Researcher: The target is a bacterial amidinotransferase: MTQQSTRHILLIEPAEFYRNPQTADTNVYQHDEDEGHLETFQKALQEFRNFRNVLVEHGIHITTLKGSKGCPDHIFPNWASTDPEGRLVFYPMLNENRQAERTPEMLDFFKKYYALAADFRDEEKNGRYLESTGSLVIDHVHKRAYCALSGRSTESLAKDWADKLGYKLYTFPTLTHTGKPVYHTDLTMFIGTEFAAICAECITDEKKRDEVVASLKEHREVVFLSKEQLANFCGNSLEVKGDSKKPYLVMSANGQSHLTNEQVTFFKRYVTDIIGSDISTIEKYGGGSARCLLLELH

The starting design is a 78-residue minibinder: DEEIIEVKHKGLTVEEIEEKLKKEVRKYADDFDLVSVPDEDYINAAFMFFHGGKLFFVTAFINKKESETFKLTIYEAN

Predicted starting complex, target first:
Amino acid sequence: MTQQSTRHILLIEPAEFYRNPQTADTNVYQHDEDEGHLETFQKALQEFRNFRNVLVEHGIHITTLKGSKGCPDHIFPNWASTDPEGRLVFYPMLNENRQAERTPEMLDFFKKYYALAADFRDEEKNGRYLESTGSLVIDHVHKRAYCALSGRSTESLAKDWADKLGYKLYTFPTLTHTGKPVYHTDLTMFIGTEFAAICAECITDEKKRDEVVASLKEHREVVFLSKEQLANFCGNSLEVKGDSKKPYLVMSANGQSHLTNEQVTFFKRYVTDIIGSDISTIEKYGGGSARCLLLELH
Amino acid sequence: DEEIIEVKHKGLTVEEIEEKLKKEVRKYADDFDLVSVPDEDYINAAFMFFHGGKLFFVTAFINKKESETFKLTIYEAN
């Protein structure tokens, strides 16, 4: 029987971590910048290790790989995915220092244990991008996938992915409170075994919003997140199996603190507990949260 | 279904612990790779292997400062 969630998570321990230089944050204080990067890295590494430890304490099985220098976002391994059928997919990444995360050693690790079903990396040459479970929120049980369109999530490639892997695809435009689209779908929603959560109000096309919500409700109870909760990473969460009969819901401590009491009560009907971990430095400078750190090994 | 094996580690180096882990996994598989990322206080180690056409995960999380043993957990992938 196909299951939605795994008990085994791959994490990437960072070799470095700092604000991605894609934003033009240059200054002439090179020594201060180096000291800032070291302090940022040390804080992020401690947060990563605390996060790993709390997952292990809940019986979640962890495989950790070591990240590469030159890859400040390696901690967010959204360039590969595995599924419950043992299929592996490699994905095209927008930025060069994200493409570099796919070392021969890491690719070989995946290919040894999983059947490579699709390799979309060459699409980078065509300017088409799809950043794995960052771009795609996937219903493994009912074969549905959800994709918020952005510069990191190309609609035509999401369609090619869905056709090749056998999914029904839902694509939609978004706007956040900043007036910009979300860059990754996994900020807006997550799908557990018996429930789903979604910031439906960020979907700008009313008909697509209604279709997405209806599709989630066909098989699951749905809880709604606000745009304020979206901005605090409440939607960047993952259901993971652990040491109890019911699964756990993994999110950041910041995300957890912004849930309402009603929402907490809702989740606890379906999960043993919400695991909130303090990853505030990672959130601040990486722009990603708990779900982004997790790569499912199905 | 999860299988738990206790392994002694007191007084052993990281390399010696990794060799014990390999010895335990060899009872189930001839072809596997150890992945291990030790830090000051902990060793996180994992193996994956095929047995009877099924994928199995083996994980260990070792607190070097506490207890004389650690648990080696073996389970079948979904």

Where do they meet?

Modeller: The binder's sheet lies across target strand residues H8 and H61 to L65, reaching helix residues F109, K112 and Y113, and another helical patch at R49, R52, N53 and V56. All structures and binding effects here, however plausible, are computed rather than measured.

Researcher: With the starting design as the baseline, what about D33->H with V35->I?

Modeller: Both lie in binder strand 2, where D33 forms a salt bridge with target K112 and V35 rests against target L65 and F109. Predicted binding is essentially unchanged. I35 keeps both neighbours, while H33 only grazes K112 and Y113, so that bridge may be dispensable. The baseline stays.

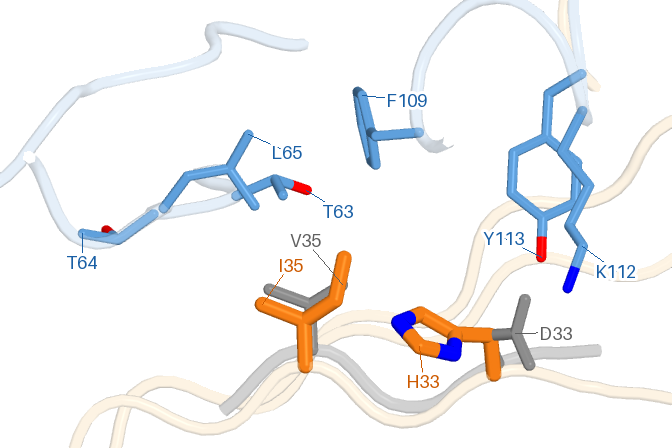
D33->H and V35->I beside target L65, F109, K112 and Y113, with old side chains gray, new ones orange and target residues blue. Dashes in these pictures mark polar contacts in a single prediction; some don't hold up in repeat predictions, and the text doesn't count them.

Researcher: What does D39->P do?

Modeller: Binder loop residue D39 pairs with target R49 and R52, though it sits near the like-charged E13. The mutant scores far below the baseline. The model cannot place it reliably, but losing the charge pairs and constraining the loop are both plausible causes.

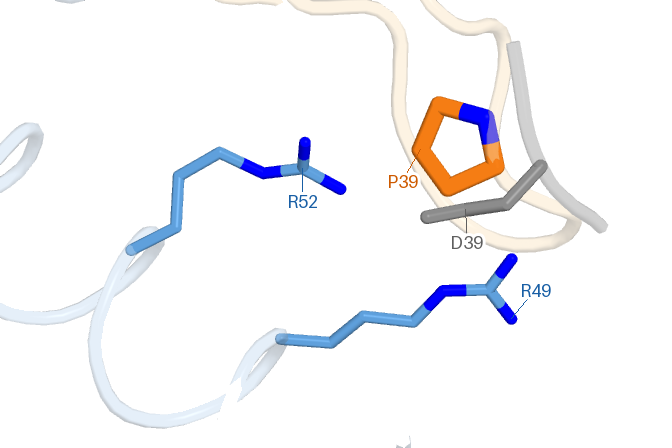
D39->P beside target R49 and R52.

Researcher: And V37->I?

Modeller: V37, in binder strand 2, touches target E13, T64 and L65. This mutant scores level with the baseline and is not kept. Isoleucine retains only T64, but its similar branched, nonpolar shape may suffice.

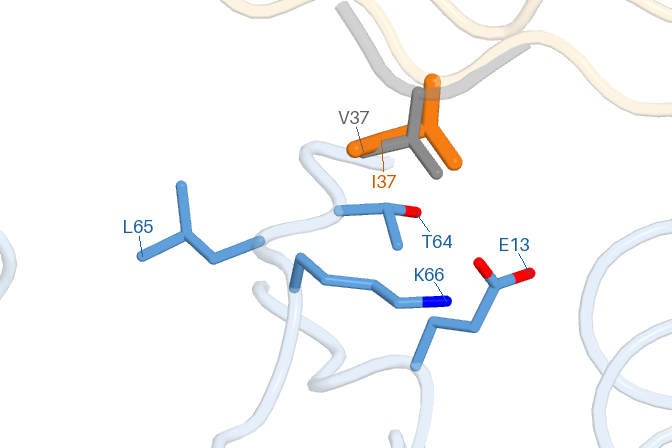
V37->I among target E13, T64, L65 and K66.

Researcher: How about V37->L with L55->Y?

Modeller: Besides that same valine, this replaces strand 4's L55, which lies against target Y113 and Y114. Predicted binding is weaker. L37 trades target L65 for K66, Y55 keeps only Y113, and binder F50 loses Y113. The larger tyrosine may disturb this patch, though either substitution could be responsible.

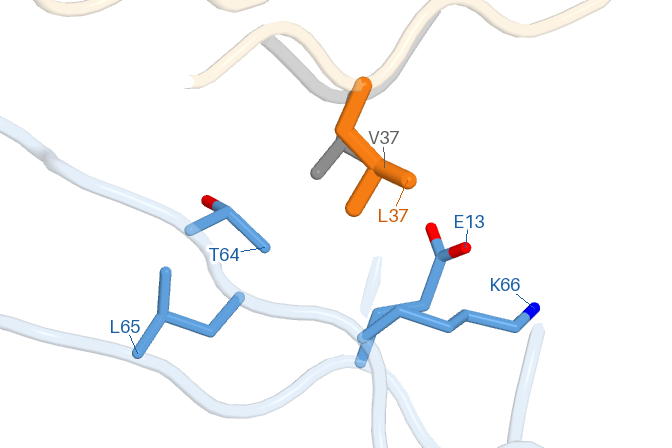
V37->L among target E13, T64, L65 and K66.

Researcher: What happens with D33->G?

Modeller: It removes the side chain that pairs with target K112. Predicted binding holds steady, so the baseline stands. G33 makes a backbone hydrogen bond to target Y113, and binder N78 settles against target H298. Again the salt bridge appears unnecessary.

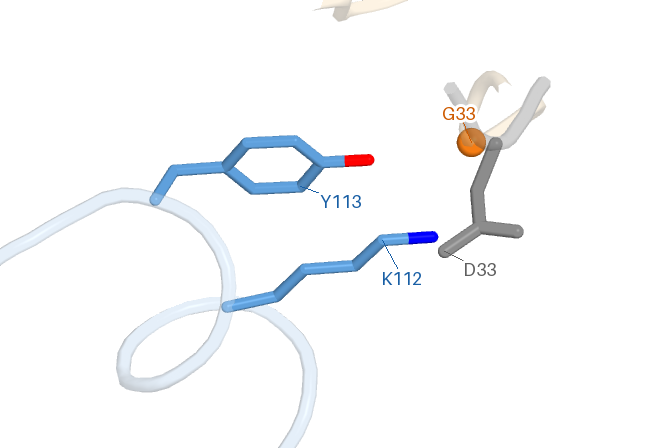
D33->G beside target K112 and Y113.

Researcher: And V37->S with N78->D?

Modeller: V37 contacts target E13, T64 and L65, while the binder's terminal N78 only brushes the target, including P84 and H298. The pair is predicted to impair binding. S37 hydrogen-bonds to E13 and touches T64, D78 stays peripheral, and binder D33 gains a hydrogen bond to target Y113. Those bonds may not repay the lost nonpolar packing, although the added charge is not tested separately.

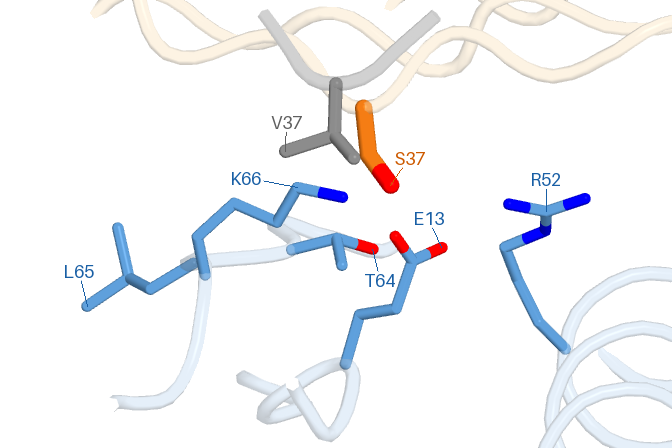
V37->S near target E13, T64 and L65.

Researcher: What about M48->D with F57->L?

Modeller: M48, in binder strand 3, nestles against target F109 and Y113, with a backbone hydrogen bond to the latter. Strand 4's F57 meets target H8 and L297. By the model, this mutant is far less likely to bind, and no dependable arrangement emerges. Burying a charge among aromatic rings is probably costly, but losing the F57 ring could contribute.

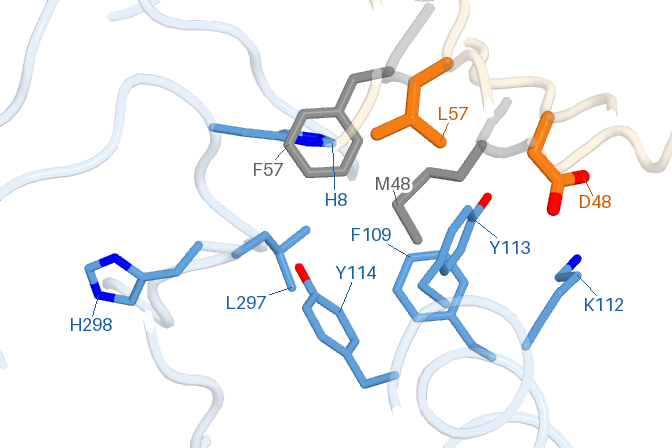
M48->D and F57->L near target H8, F109, Y113 and L297.

Researcher: And F50->L with F61->W?

Modeller: Binder F50, in strand 3, touches target Y113, and F61, in strand 4, touches target R52 and V56. The mutant scores below the baseline. L50 hardly reaches Y113, and W61 exchanges R52 for N53. Binder D39 also loses its bridge to target R49, and binder Y75 its hydrogen bond to target H8. The changed sizes may shift the sheet, but their effects cannot be separated.

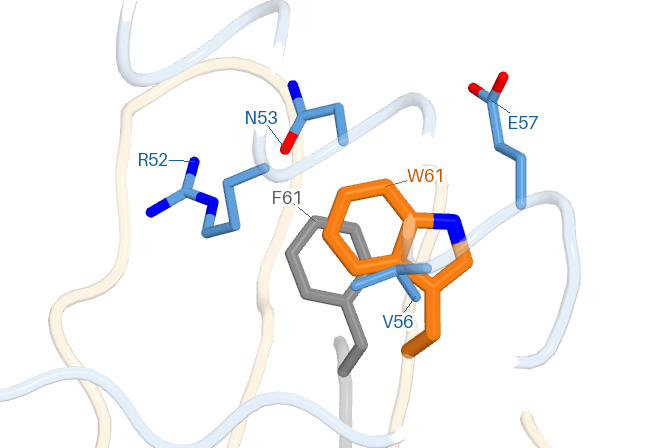
F61->W beside target R52, N53 and V56.

Researcher: What does M48->F do?

Modeller: It replaces the methionine lying against target F109 and Y113. Predicted binding is stronger, and this mutant becomes the baseline. F48 keeps those contacts and the backbone hydrogen bond, and also reaches target H8, T63 and L297. Binder D33 gains packing and a hydrogen bond with Y113. The broad, rigid ring probably fills this largely nonpolar pocket more completely.

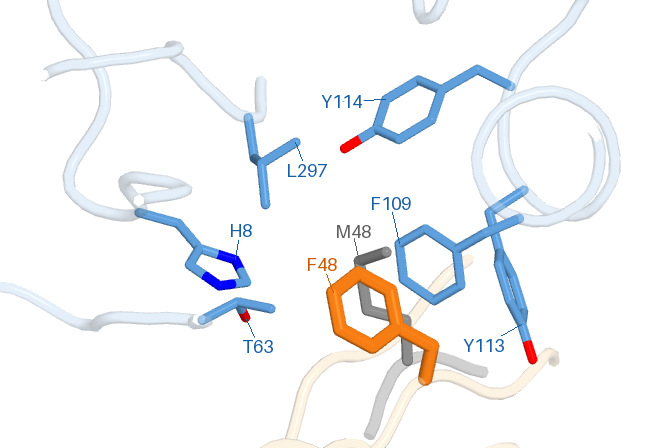
M48->F among target H8, T63, F109, Y113 and L297.

Researcher: How about D33->T with Y75->F?

Modeller: Binder D33 now pairs with target K112 and hydrogen-bonds to Y113, while Y75, in strand 5, leans on target H61. Together the substitutions are predicted to improve binding, and both join the baseline. T33 gives up K112, keeps the Y113 bonds and adds target F109, while F75 touches both H8 and H61. Binder E2 also gains a hydrogen bond to H61. Threonine suits strands and offers both a hydroxyl and a methyl, which may help, but neither substitution can take sole credit.

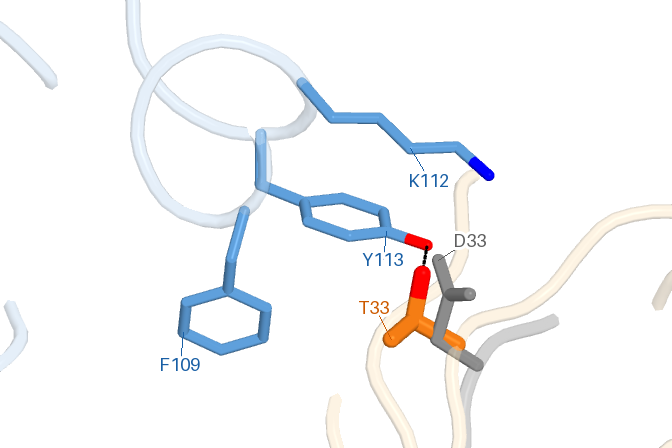
D33->T beside target F109, K112 and Y113.

Researcher: And V35->L?

Modeller: In this baseline, binder V35 touches only target L65. The mutant is about as likely to bind, by the model, and is not kept. L35 reaches target F109, but binder T33 loses F109 and binder V37 loses target E13, so the changes may cancel.

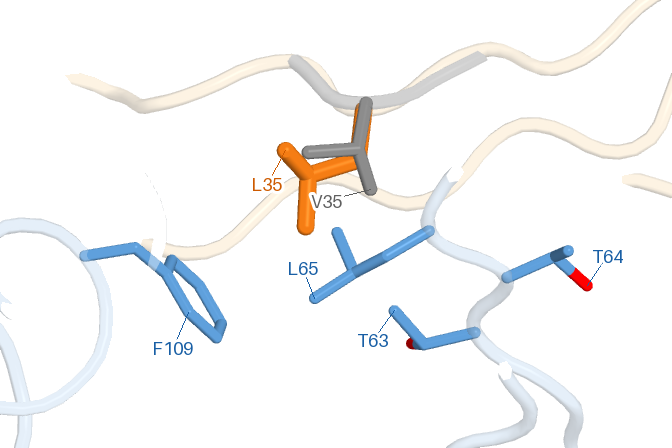
V35->L near target L65 and F109.

Researcher: What about D31->P with Y42->F?

Modeller: Binder loop residue D31 forms a salt bridge with target K112, and strand 3's Y42 rests on target N53. Predicted binding is much weaker. F42 still meets N53, whereas P31 makes no lasting contact. Losing the remaining bridge to K112 or distorting the loop could explain it, though the missing tyrosine hydroxyl may also matter.

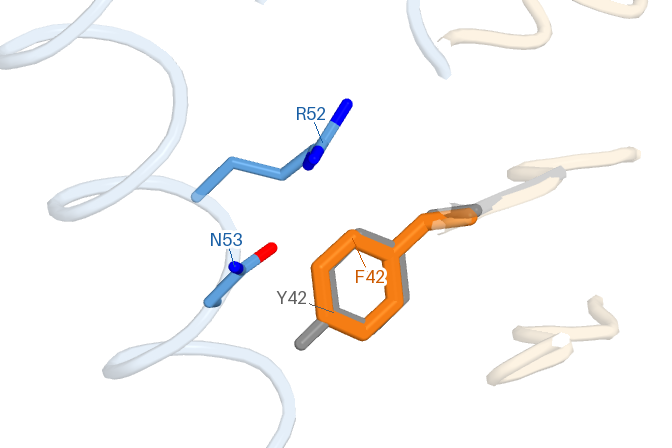
Y42->F beside target R52 and N53.

Researcher: What happens with N44->V?

Modeller: N44, in binder strand 3, hydrogen-bonds to target T64 and the backbone of I62. The mutant scores about even with the baseline, which stays. V44 instead lies against target R52, and binder F61 picks up target N53, so packing may compensate for the lost bonds.

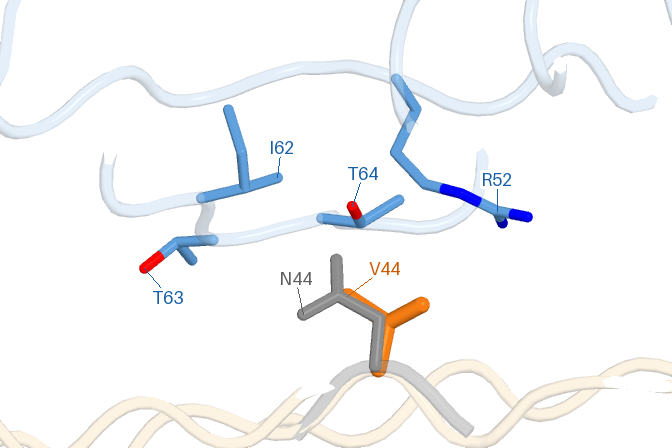
N44->V near target R52, I62 and T64.

Researcher: And E2->D with E24->I?

Modeller: Binder loop residue E2 pairs with target R7 and hydrogen-bonds to target H61, while E24, in helix 1, has no persistent target contact. The pair is predicted to boost binding and enters the baseline. D2 keeps R7 but loses H61, and I24 stays off the interface. Binder T59 gains packing with H61, and binder F75 with R7. The shorter acid might let the sheet settle closer, but the contacts do not clearly explain the gain or show which substitution supplies it.

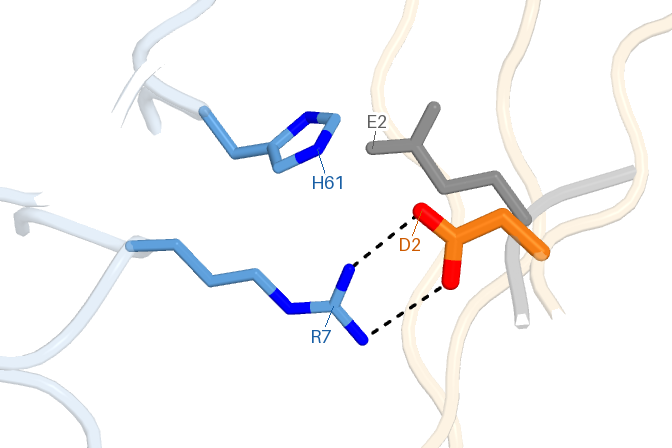
E2->D beside target R7 and H61.

Researcher: How about F61->L with K64->L?

Modeller: Binder F61 covers target R52, N53 and V56, while binder K64 sits in a loop without a regular partner on the target. Predicted binding barely moves, and neither substitution is kept. L61 holds the same neighbours and L64 remains uninvolved, suggesting that the ring is not essential.

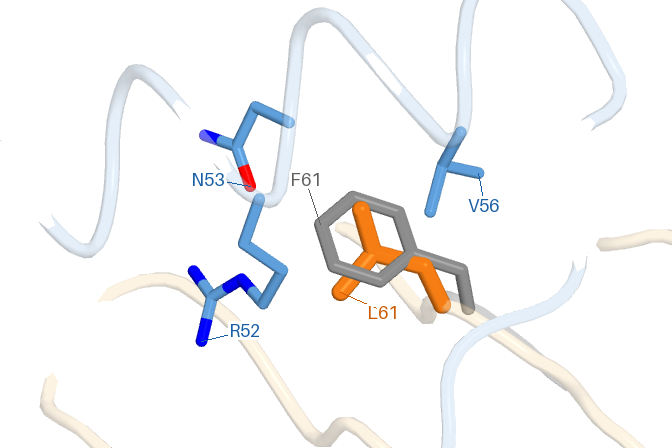
F61->L beside target R52, N53 and V56.

Researcher: Which design is best overall?

Modeller: The one carrying E2->D, E24->I, D33->T, M48->F and Y75->F, whose predicted binding is far stronger than the starting design's: DDEIIEVKHKGLTVEEIEEKLKKIVRKYADDFTLVSVPDEDYINAAFFFFHGGKLFFVTAFINKKESETFKLTIFEAN

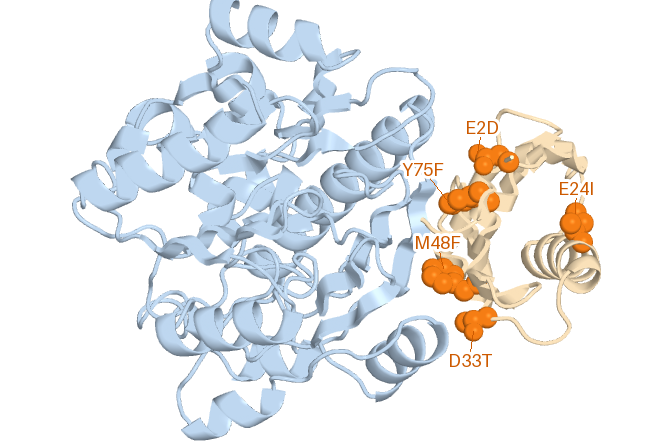
The final complex, with the target pale blue, the binder pale orange and side chains that differ from the start as orange spheres.

Researcher: So what does this target want from a binder?

Modeller: The predictions favor a largely nonpolar sheet edged by acidic loops. The clearest preference is phenylalanine at binder position 48, between target H8, T63, F109, Y113 and L297. Valine or isoleucine, both branched near the backbone, suits position 37, and positions 35 and 61 tolerate some nonpolar alternatives. Binder T33 and F75 are favored as a pair, as are D2 and I24. Around the edge, binder D2 meets target R7, D31 meets target K112, and D39 meets target R49 and R52, whereas position 33 needs no charge.

The predictions argue against proline at binder position 39. With less certainty, because these substitutions come in pairs, they also disfavor proline at 31, aspartate at 48, leucine or serine at 37, leucine replacing the rings at 50 or 57, and bulkier aromatics at 55 or 61.